# Nanobody mutations against a halobacterial DUF86 protein

The target is a DUF86 domain-containing protein from Halobacteria.

Target sequence: MGLQKKEIESLGNAGILSPNVQDQMEEAVGFRNILAHRYGDVNHDVVYAVLHNDLHWFDQFQQEIAQWFQQRD

Starting nanobody, numbered sequentially: QVQLVESGGGLVQAGGSLRLSCAASGFTFSIYMFHWYRQAPGKEREWVAAIFRKTGRTHYADSVKGRFTISRDNAKNTVYLQMNSLKPEDTAVYYCNVSRELSEDDFDSYWGQGTQVTVSA

Here is the predicted structure of the unmutated complex.
């Protein structure tokens, strides 16, 4: 549950995300989904550890969203 | 046809090193994320490492972090797993895997046949 590749792609197409942040986030979400599909709820520790490694890019994603909202207002 | 061929497995003493290779053919190398998995006797297959197709970022299971390095050679369509400081617990069949998410509920995945790694005490 949560952010998906189609949503990230839409934000990138609208010019809201930089191309690098879009690429990093799309791959991180794809990786999360592949591991969750493989492991599901049975091995939460592996999925949780993987998500921890991507916190930097999630922070960059949030910063770009916030900057976009500020420019609109 | 997608083909993944692992090689480089063998018997090694604890503390030793091995380099596994996964030669890929029959698909566009750039659209799949590469993974290494392993399966010890009597255990479930576990994820070991991944390398992202576009950004080149790498990720490792905690059990191998600092000891294993995944890398790739785009010119040779080959992915490697350098395994250092090997422990008996690393004994397993190692599998190369390529995966991609086609949609939220639809995944595309292919496996190699595996290569045996045995680490003796």
């Amino acid at each position: 549950m949560g952010l998906q590749k189609k949503e990230i792609e839409s934000l990138g197409n609208a010019g809201i995300l930089s191309p690098n942040v879009q690429d990093q986030m799309e791959e991180a979400v794809g990786f999360r989904n592949i591991l969750a599909h493989r492991y599901g709820d049975v091995n939460h520790d592996v999925v949780y550890a993987v998500l921890h490694n991507d916190l930097h890019w999630f922070d960059q994603f949030q910063q770009e969203i916030a900057q976009w909202f500020q420019q609109r207002d | 046809q997608v083909q993944l061929v692992e090689s480089g497995g063998g018997l090694v003493q604890a503390g030793g090193s091995l380099r596994l290779s996964c030669a890929a053919s029959g698909f566009t190398f750039s659209i799949y994320m590469f993974h290494w998995y392993r399966q010890a006797p009597g255990k479930e297959r576990e994820w070991v490492a991944a390398i992202f197709r576009k950004t080149g970022r790498t990720h490792y299971a905690d059990s191998v972090k600092g000891r294993f390095t995944i890398s790739r050679d785009n010119a040779k369509n080959t992915v490697y797993l350098q395994m250092n400081s090997l422990k008996p617990e690393d004994t397993a069949v190692y599998y190369c895997n390529v995966s991609r998410e086609l949609s939220e509920d639809d995944f595309d995945s292919y496996w190699g046949q595996g290569t045996q790694v045995t680490v003796s005490a």

Nothing here was measured: all structures and changes in binding come from computation.

## E101L/E104R

What happens when the nanobody's CDR3 takes E101L/E104R? The pair is predicted to be damaging. Glu101 hydrogen-bonds to the target's Asn33 and, through its own backbone, to Lys5, while Glu104 rests against the target's Gln4. The mutant cannot be placed reliably, and the loss cannot be pinned on either mutation.

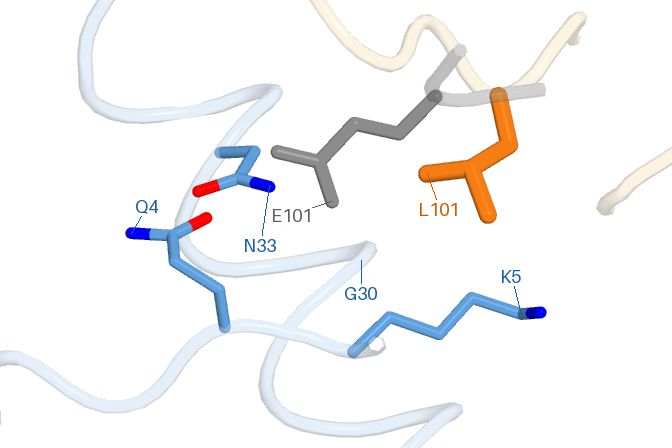
E101L near the target's Gln4, Lys5, Gly30 and Asn33, with the old side chain gray, the new one orange and target residues blue. Dashes in these pictures mark polar contacts in a single prediction; some don't hold up in repeat predictions, and the text doesn't count them.

## E101Y

How does E101Y fare by itself? The modelled interaction gets weaker, again with no dependable binding position. A bulky ring may fit poorly where glutamate met the target's Lys5 and Asn33. The starting sequence remains the working design.

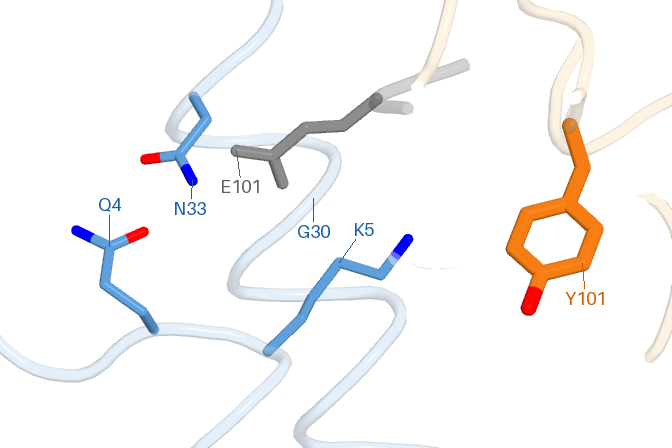
E101Y laid onto the earlier pose, with the target's Gln4, Lys5, Gly30 and Asn33.

## S99W

What does S99W, also in CDR3, do? The calculation favors it, and it enters the working design. Ser99 touched only the target's Ile34, whereas tryptophan also reaches Arg38, Asp41 and Val42, probably covering surface that serine was too small to use. The nanobody shifts as well: its His35 and Trp47 leave the target's Phe31, its Tyr37 leaves Arg38, and its Tyr32 gains contact with Glu27, Gly30 and Phe31.

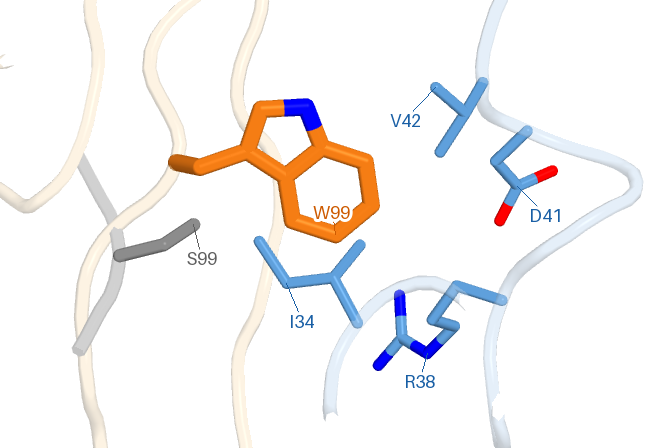
S99W with the target's Ile34, Arg38, Asp41 and Val42.

## R57S

What follows from R57S in CDR2? The modelled interaction gets much weaker. Arg57 hydrogen-bonds to the target's Gln24, lies against Asn53 and forms a salt bridge with Asp54. Short, uncharged serine is unlikely to reproduce that arrangement, and the design has no trustworthy pose.

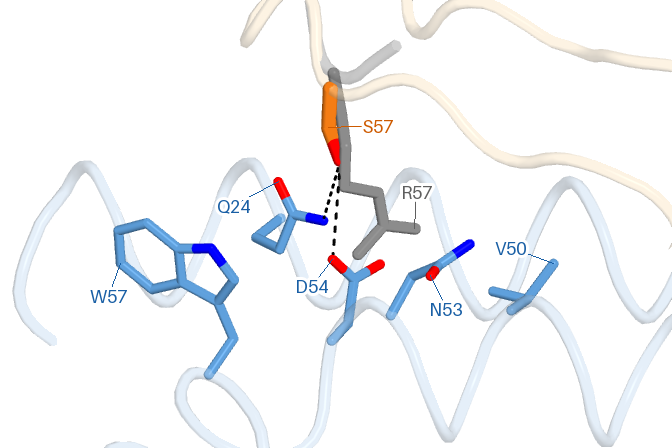
R57S with the target's Gln24, Val50, Asn53, Asp54 and Trp57.

## R53M

How does the design respond to R53M in CDR2? The mutation is predicted to be tolerated, without a gain, so arginine stays. Neither side chain holds a lasting contact with the target, which probably explains why the charge matters little.

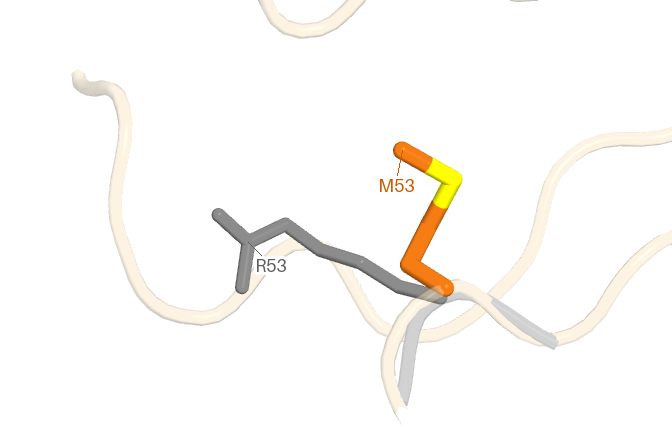
R53M, with no target residue close enough to be drawn.

## Y32L

What is the effect of Y32L in CDR1? It is predicted to be advantageous and is carried forward. Tyr32 hydrogen-bonded to the backbone of the target's Glu27 and Phe31 and touched Gly30, Phe31 and Ile34. Leucine gives up those bonds and lies against Glu27, Gly30 and Ile34, while the nanobody's Glu104 regains the target's Gln4. A smaller nonpolar group may sit more easily against this helix, though the contacts alone do not explain the gain.

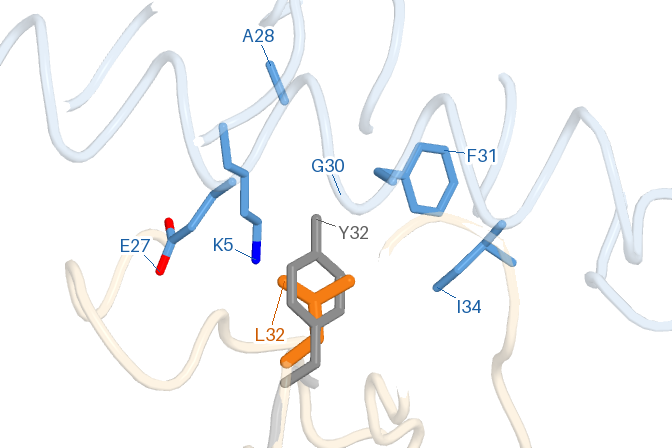
Y32L with the target's Glu27, Gly30, Phe31 and Ile34.

## H59L

Where does H59L in CDR2 lead? The calculation disfavors it, and histidine is kept. Both residues touch the target's Ala49, Val50 and Asn53, although the nanobody's Leu32 loses the target's Glu27. A flat, polar ring may suit the edge of Asn53 better, but the contacts offer no clear cause.

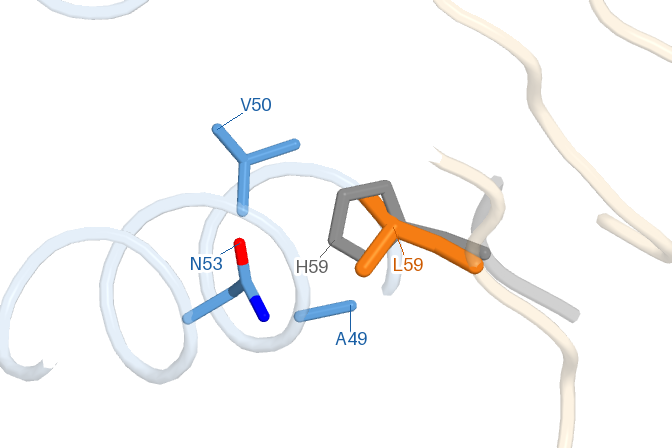
H59L with the target's Ala49, Val50 and Asn53.

## K54R/R57I

What comes of K54R/R57I in CDR2? Together they are predicted to be severely damaging. Arg54 preserves lysine's salt bridges with the target's Asp23 and Glu26 and its backbone hydrogen bond to Glu27. Ile57 merely touches the target's Gln24, losing hydrogen bonds to Gln24 and Asn53 and the Asp54 salt bridge. A nonpolar group in that polar patch is a plausible cause, but neither mutation is tested alone.

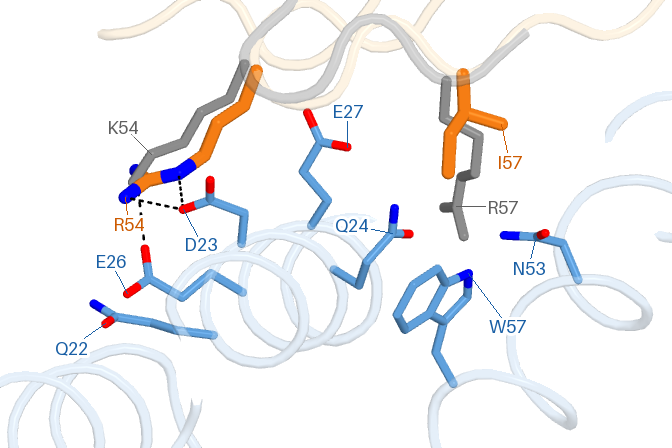
K54R/R57I with the target's Asp23, Gln24, Glu26, Glu27 and Asn53.

## D105T

What does D105T in CDR3 change? The modelled interaction stays about as strong, and the mutation is not adopted. Threonine still rests against the target's His37 but lacks aspartate's hydrogen bond to it, suggesting that this bond contributes little.

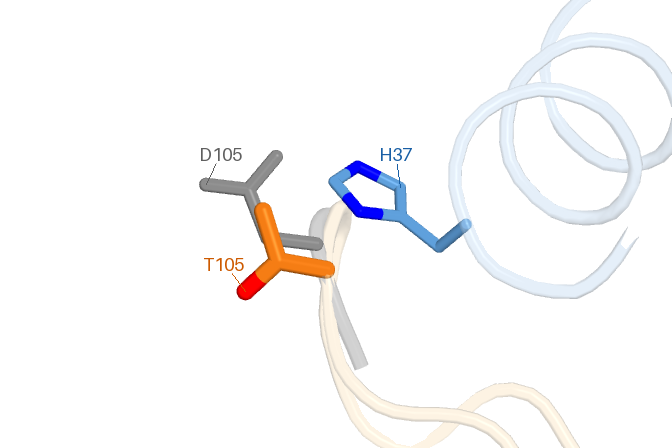
D105T with the target's His37.

## E101H/F107A

How does E101H/F107A in CDR3 compare with the working design? The modelled interaction gets weaker. His101 touches the target's Lys5 and Gly30 and hydrogen-bonds to Asn33, but loses glutamate's salt bridge with Lys5. Ala107 stays against the target's Asn33 and Ile34, without phenylalanine's ring or its backbone hydrogen bond to Arg38. Either mutation could be responsible, and new bonds from the nanobody's Glu104 to the target's Gln4 and His37 apparently do not compensate.

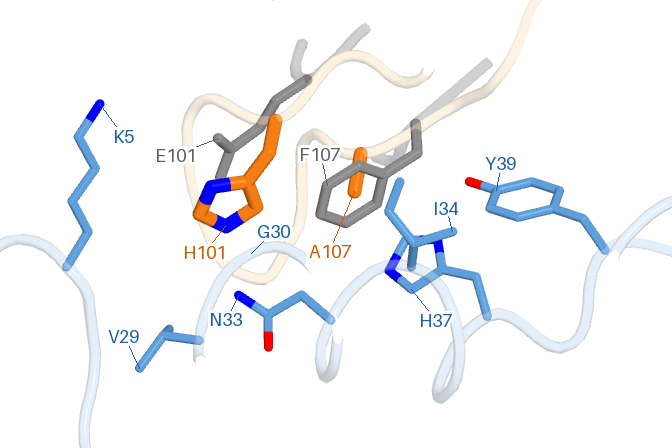
E101H/F107A with the target's Lys5, Gly30, Asn33, Ile34 and His37.

## E104D/F107Y

What about E104D/F107Y in the same loop? The pair is predicted to be tolerated, leaving the working design unchanged. The shorter Asp104 leaves the target's Gln4 and only grazes Asn33 and His37. Tyr107 keeps phenylalanine's contacts with the target's Asn33, Ile34 and Arg38 and adds a hydrogen bond to Asn33. Both swaps may be mild, or their effects may cancel.

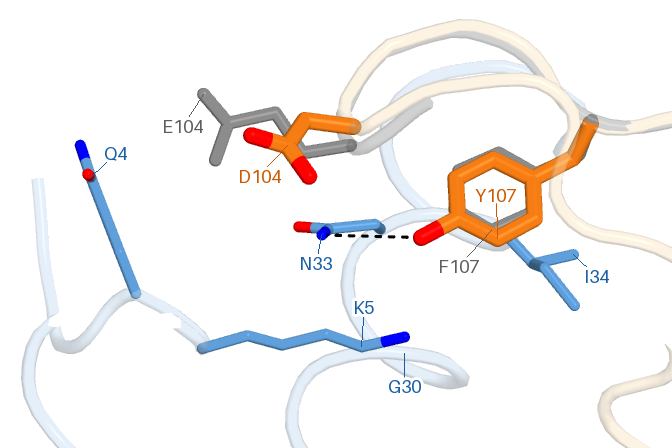
E104D/F107Y with the target's Gln4, Lys5, Gly30, Asn33 and Ile34.

## R53S/R57T

What results from R53S/R57T in CDR2? The modelled interaction gets stronger, and both mutations join the working design. Arg53 only brushed the target's Glu27, and serine makes no lasting contact. Thr57 gives up the target's Asn53 and Asp54 but hydrogen-bonds to Gln24 and Glu27.

The nanobody also shifts. Its Trp99 reaches the target's Phe31, its Asp105 meets Asn33 and its Asp106 forms a salt bridge with Arg38, while its Leu32 loses contact. Threonine combines a hydroxyl, which isoleucine lacks, with a branch, which serine lacks, and may need both here. Still, the credit belongs to the pair.

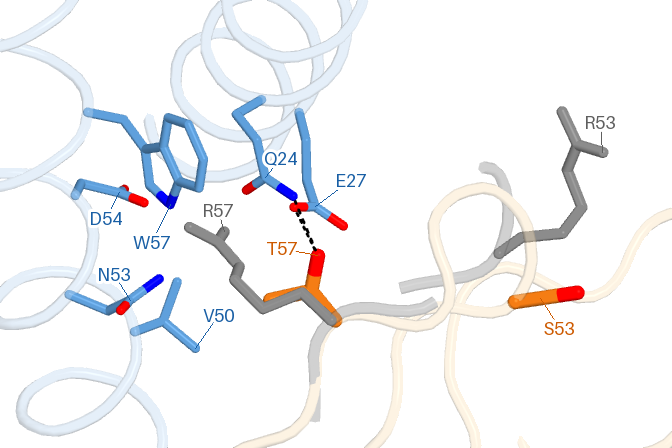
R53S/R57T with the target's Gln24, Glu27, Asn53 and Asp54.

## F107W

How does the calculation judge F107W in CDR3? It is disfavored. Phe107 now lies against the target's Ile34, Arg38 and Val42. Tryptophan keeps the backbone hydrogen bond to Arg38 but settles against Gly30, Asn33 and Ile34, perhaps because it is too large for the same spot. The nanobody's Leu32 regains contact, while its Thr57, Trp99 and Asp105 lose the target's Glu27, Phe31 and Asn33, respectively.

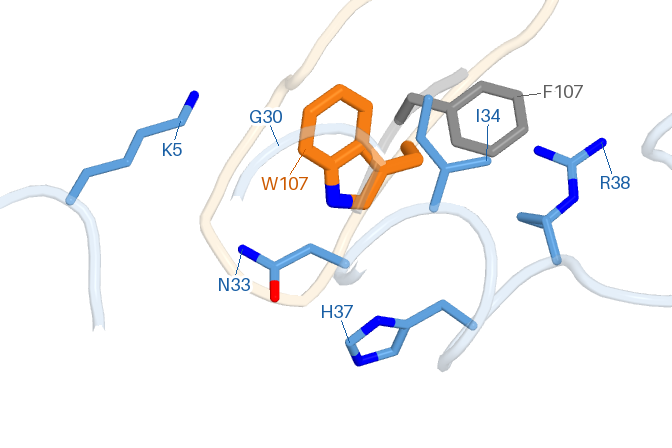
F107W with the target's Gly30, Asn33, Ile34, His37 and Arg38, the old binder laid onto the new pose.

## S109N

What does S109N in CDR3 bring? It is predicted to make little difference and is not kept. Serine has no lasting target contact, and asparagine just skims the target's Arg38. The nanobody's Leu32, Thr57, Trp99 and Asp105 rearrange as they did with F107W, so that rearrangement alone is unlikely to explain tryptophan's cost.

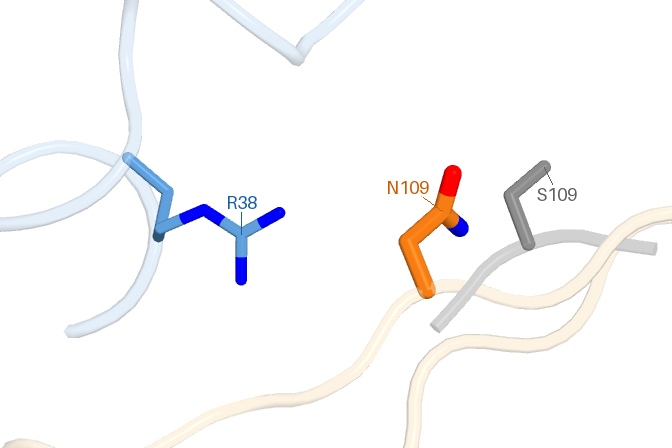
S109N with the target's Arg38.

## F52L

How does F52L in CDR2 turn out? The calculation predicts that it is damaging. Phe52 spans the target's Glu27, Phe31 and Val50, while leucine reaches only Glu27. The broad ring is probably needed to cover the hydrophobic patch, even though the nanobody's Leu32 picks up the target's Ile34 in the mutant.

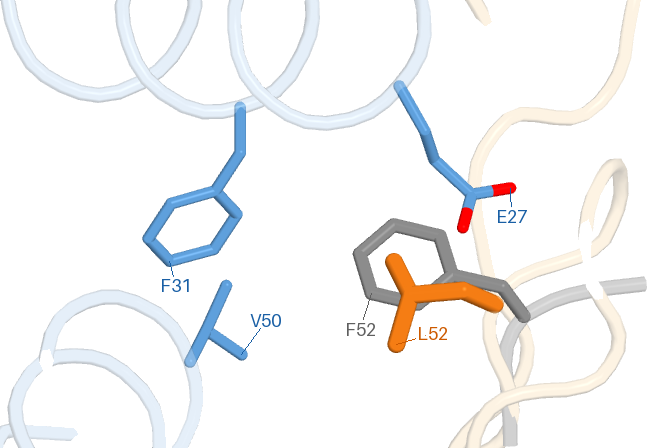
F52L with the target's Glu27, Phe31 and Val50.

## E104D/S109N

What happens with E104D/S109N in CDR3? The modelled interaction is essentially unchanged, and the working design stands. Either acid at position 104 makes only glancing contact around the target's Lys5 and Asn33, and Asn109 again skims Arg38. The rearrangement seen with S109N alone recurs. Both positions appear peripheral.

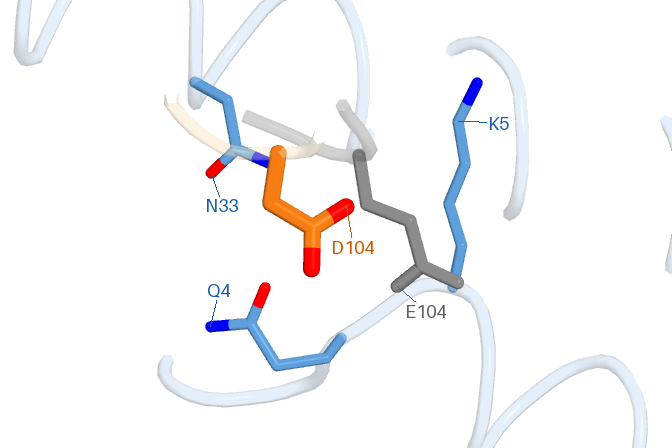
E104D with the target's Gln4, Lys5 and Asn33, the old binder laid onto the new pose.

## T55W

What is the outcome of T55W in CDR2? The calculation strongly disfavors it. Thr55 sits against the target's Glu27 and hydrogen-bonds to it. Tryptophan removes the hydroxyl and probably crowds the helix, and no reliable pose emerges.

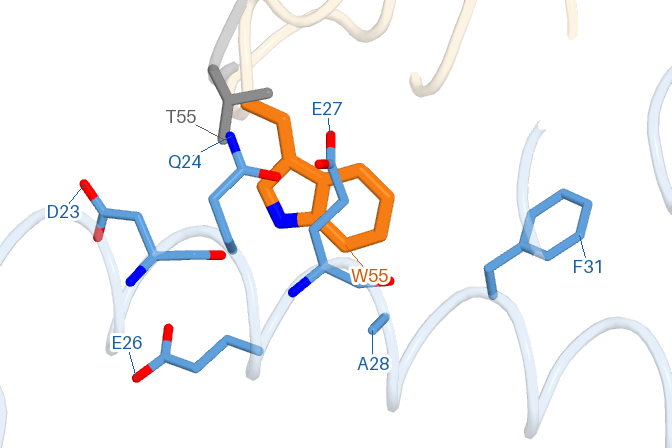
T55W laid onto the earlier pose, with the target's Asp23, Gln24, Glu26, Glu27 and Phe31.

## What the predictions favor

The best design carries Y32L/R53S/R57T/S99W. Its modelled interaction is far stronger than the starting nanobody's, and its interface is predicted with confidence.

Final sequence: QVQLVESGGGLVQAGGSLRLSCAASGFTFSILMFHWYRQAPGKEREWVAAIFSKTGTTHYADSVKGRFTISRDNAKNTVYLQMNSLKPEDTAVYYCNVWRELSEDDFDSYWGQGTQVTVSA

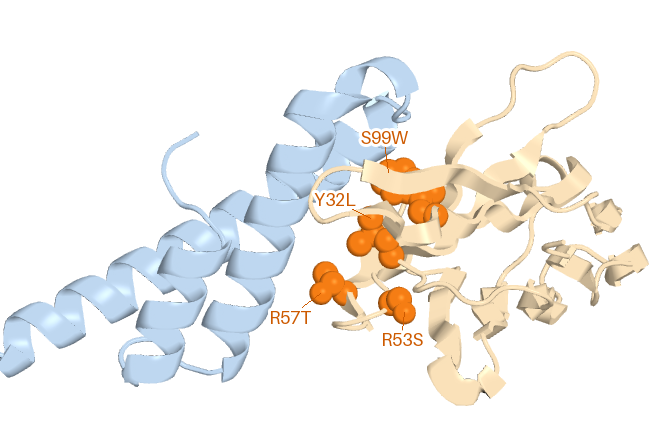
The final complex, with the target pale blue, the binder pale orange and the side chains that differ from the start as orange spheres.

The predictions favor aromatic cover for the target's Phe31, Ile34, Val42 and Val50, supplied by the nanobody's Phe52, Trp99 and Phe107. Size matters by position: tryptophan suits 99, while phenylalanine is preferred to tryptophan at 107 and to leucine at 52. The nanobody's His59 meets the target's Ala49, Val50 and Asn53, and its unmutated His35, Tyr37 and Trp47 extend the interface over Asn43, Asp45, Val46 and Ala49.

At the polar edges, the favored design offers the small hydroxyl side chains of Thr55 and Thr57 to the target's Glu27, with Thr57 also bonding to Gln24, and sets Asp106 against the target's Arg38. Leucine is preferred to tyrosine at nanobody position 32, although it holds no lasting contact in the final pose. Positions 53, 104, 105 and 109 appear forgiving of the changes tried.

The predictions argue against bulk at 55, leucine at 59, and serine or probably isoleucine at 57. They also favor keeping Glu101, since every design that replaces it is predicted to bind more weakly.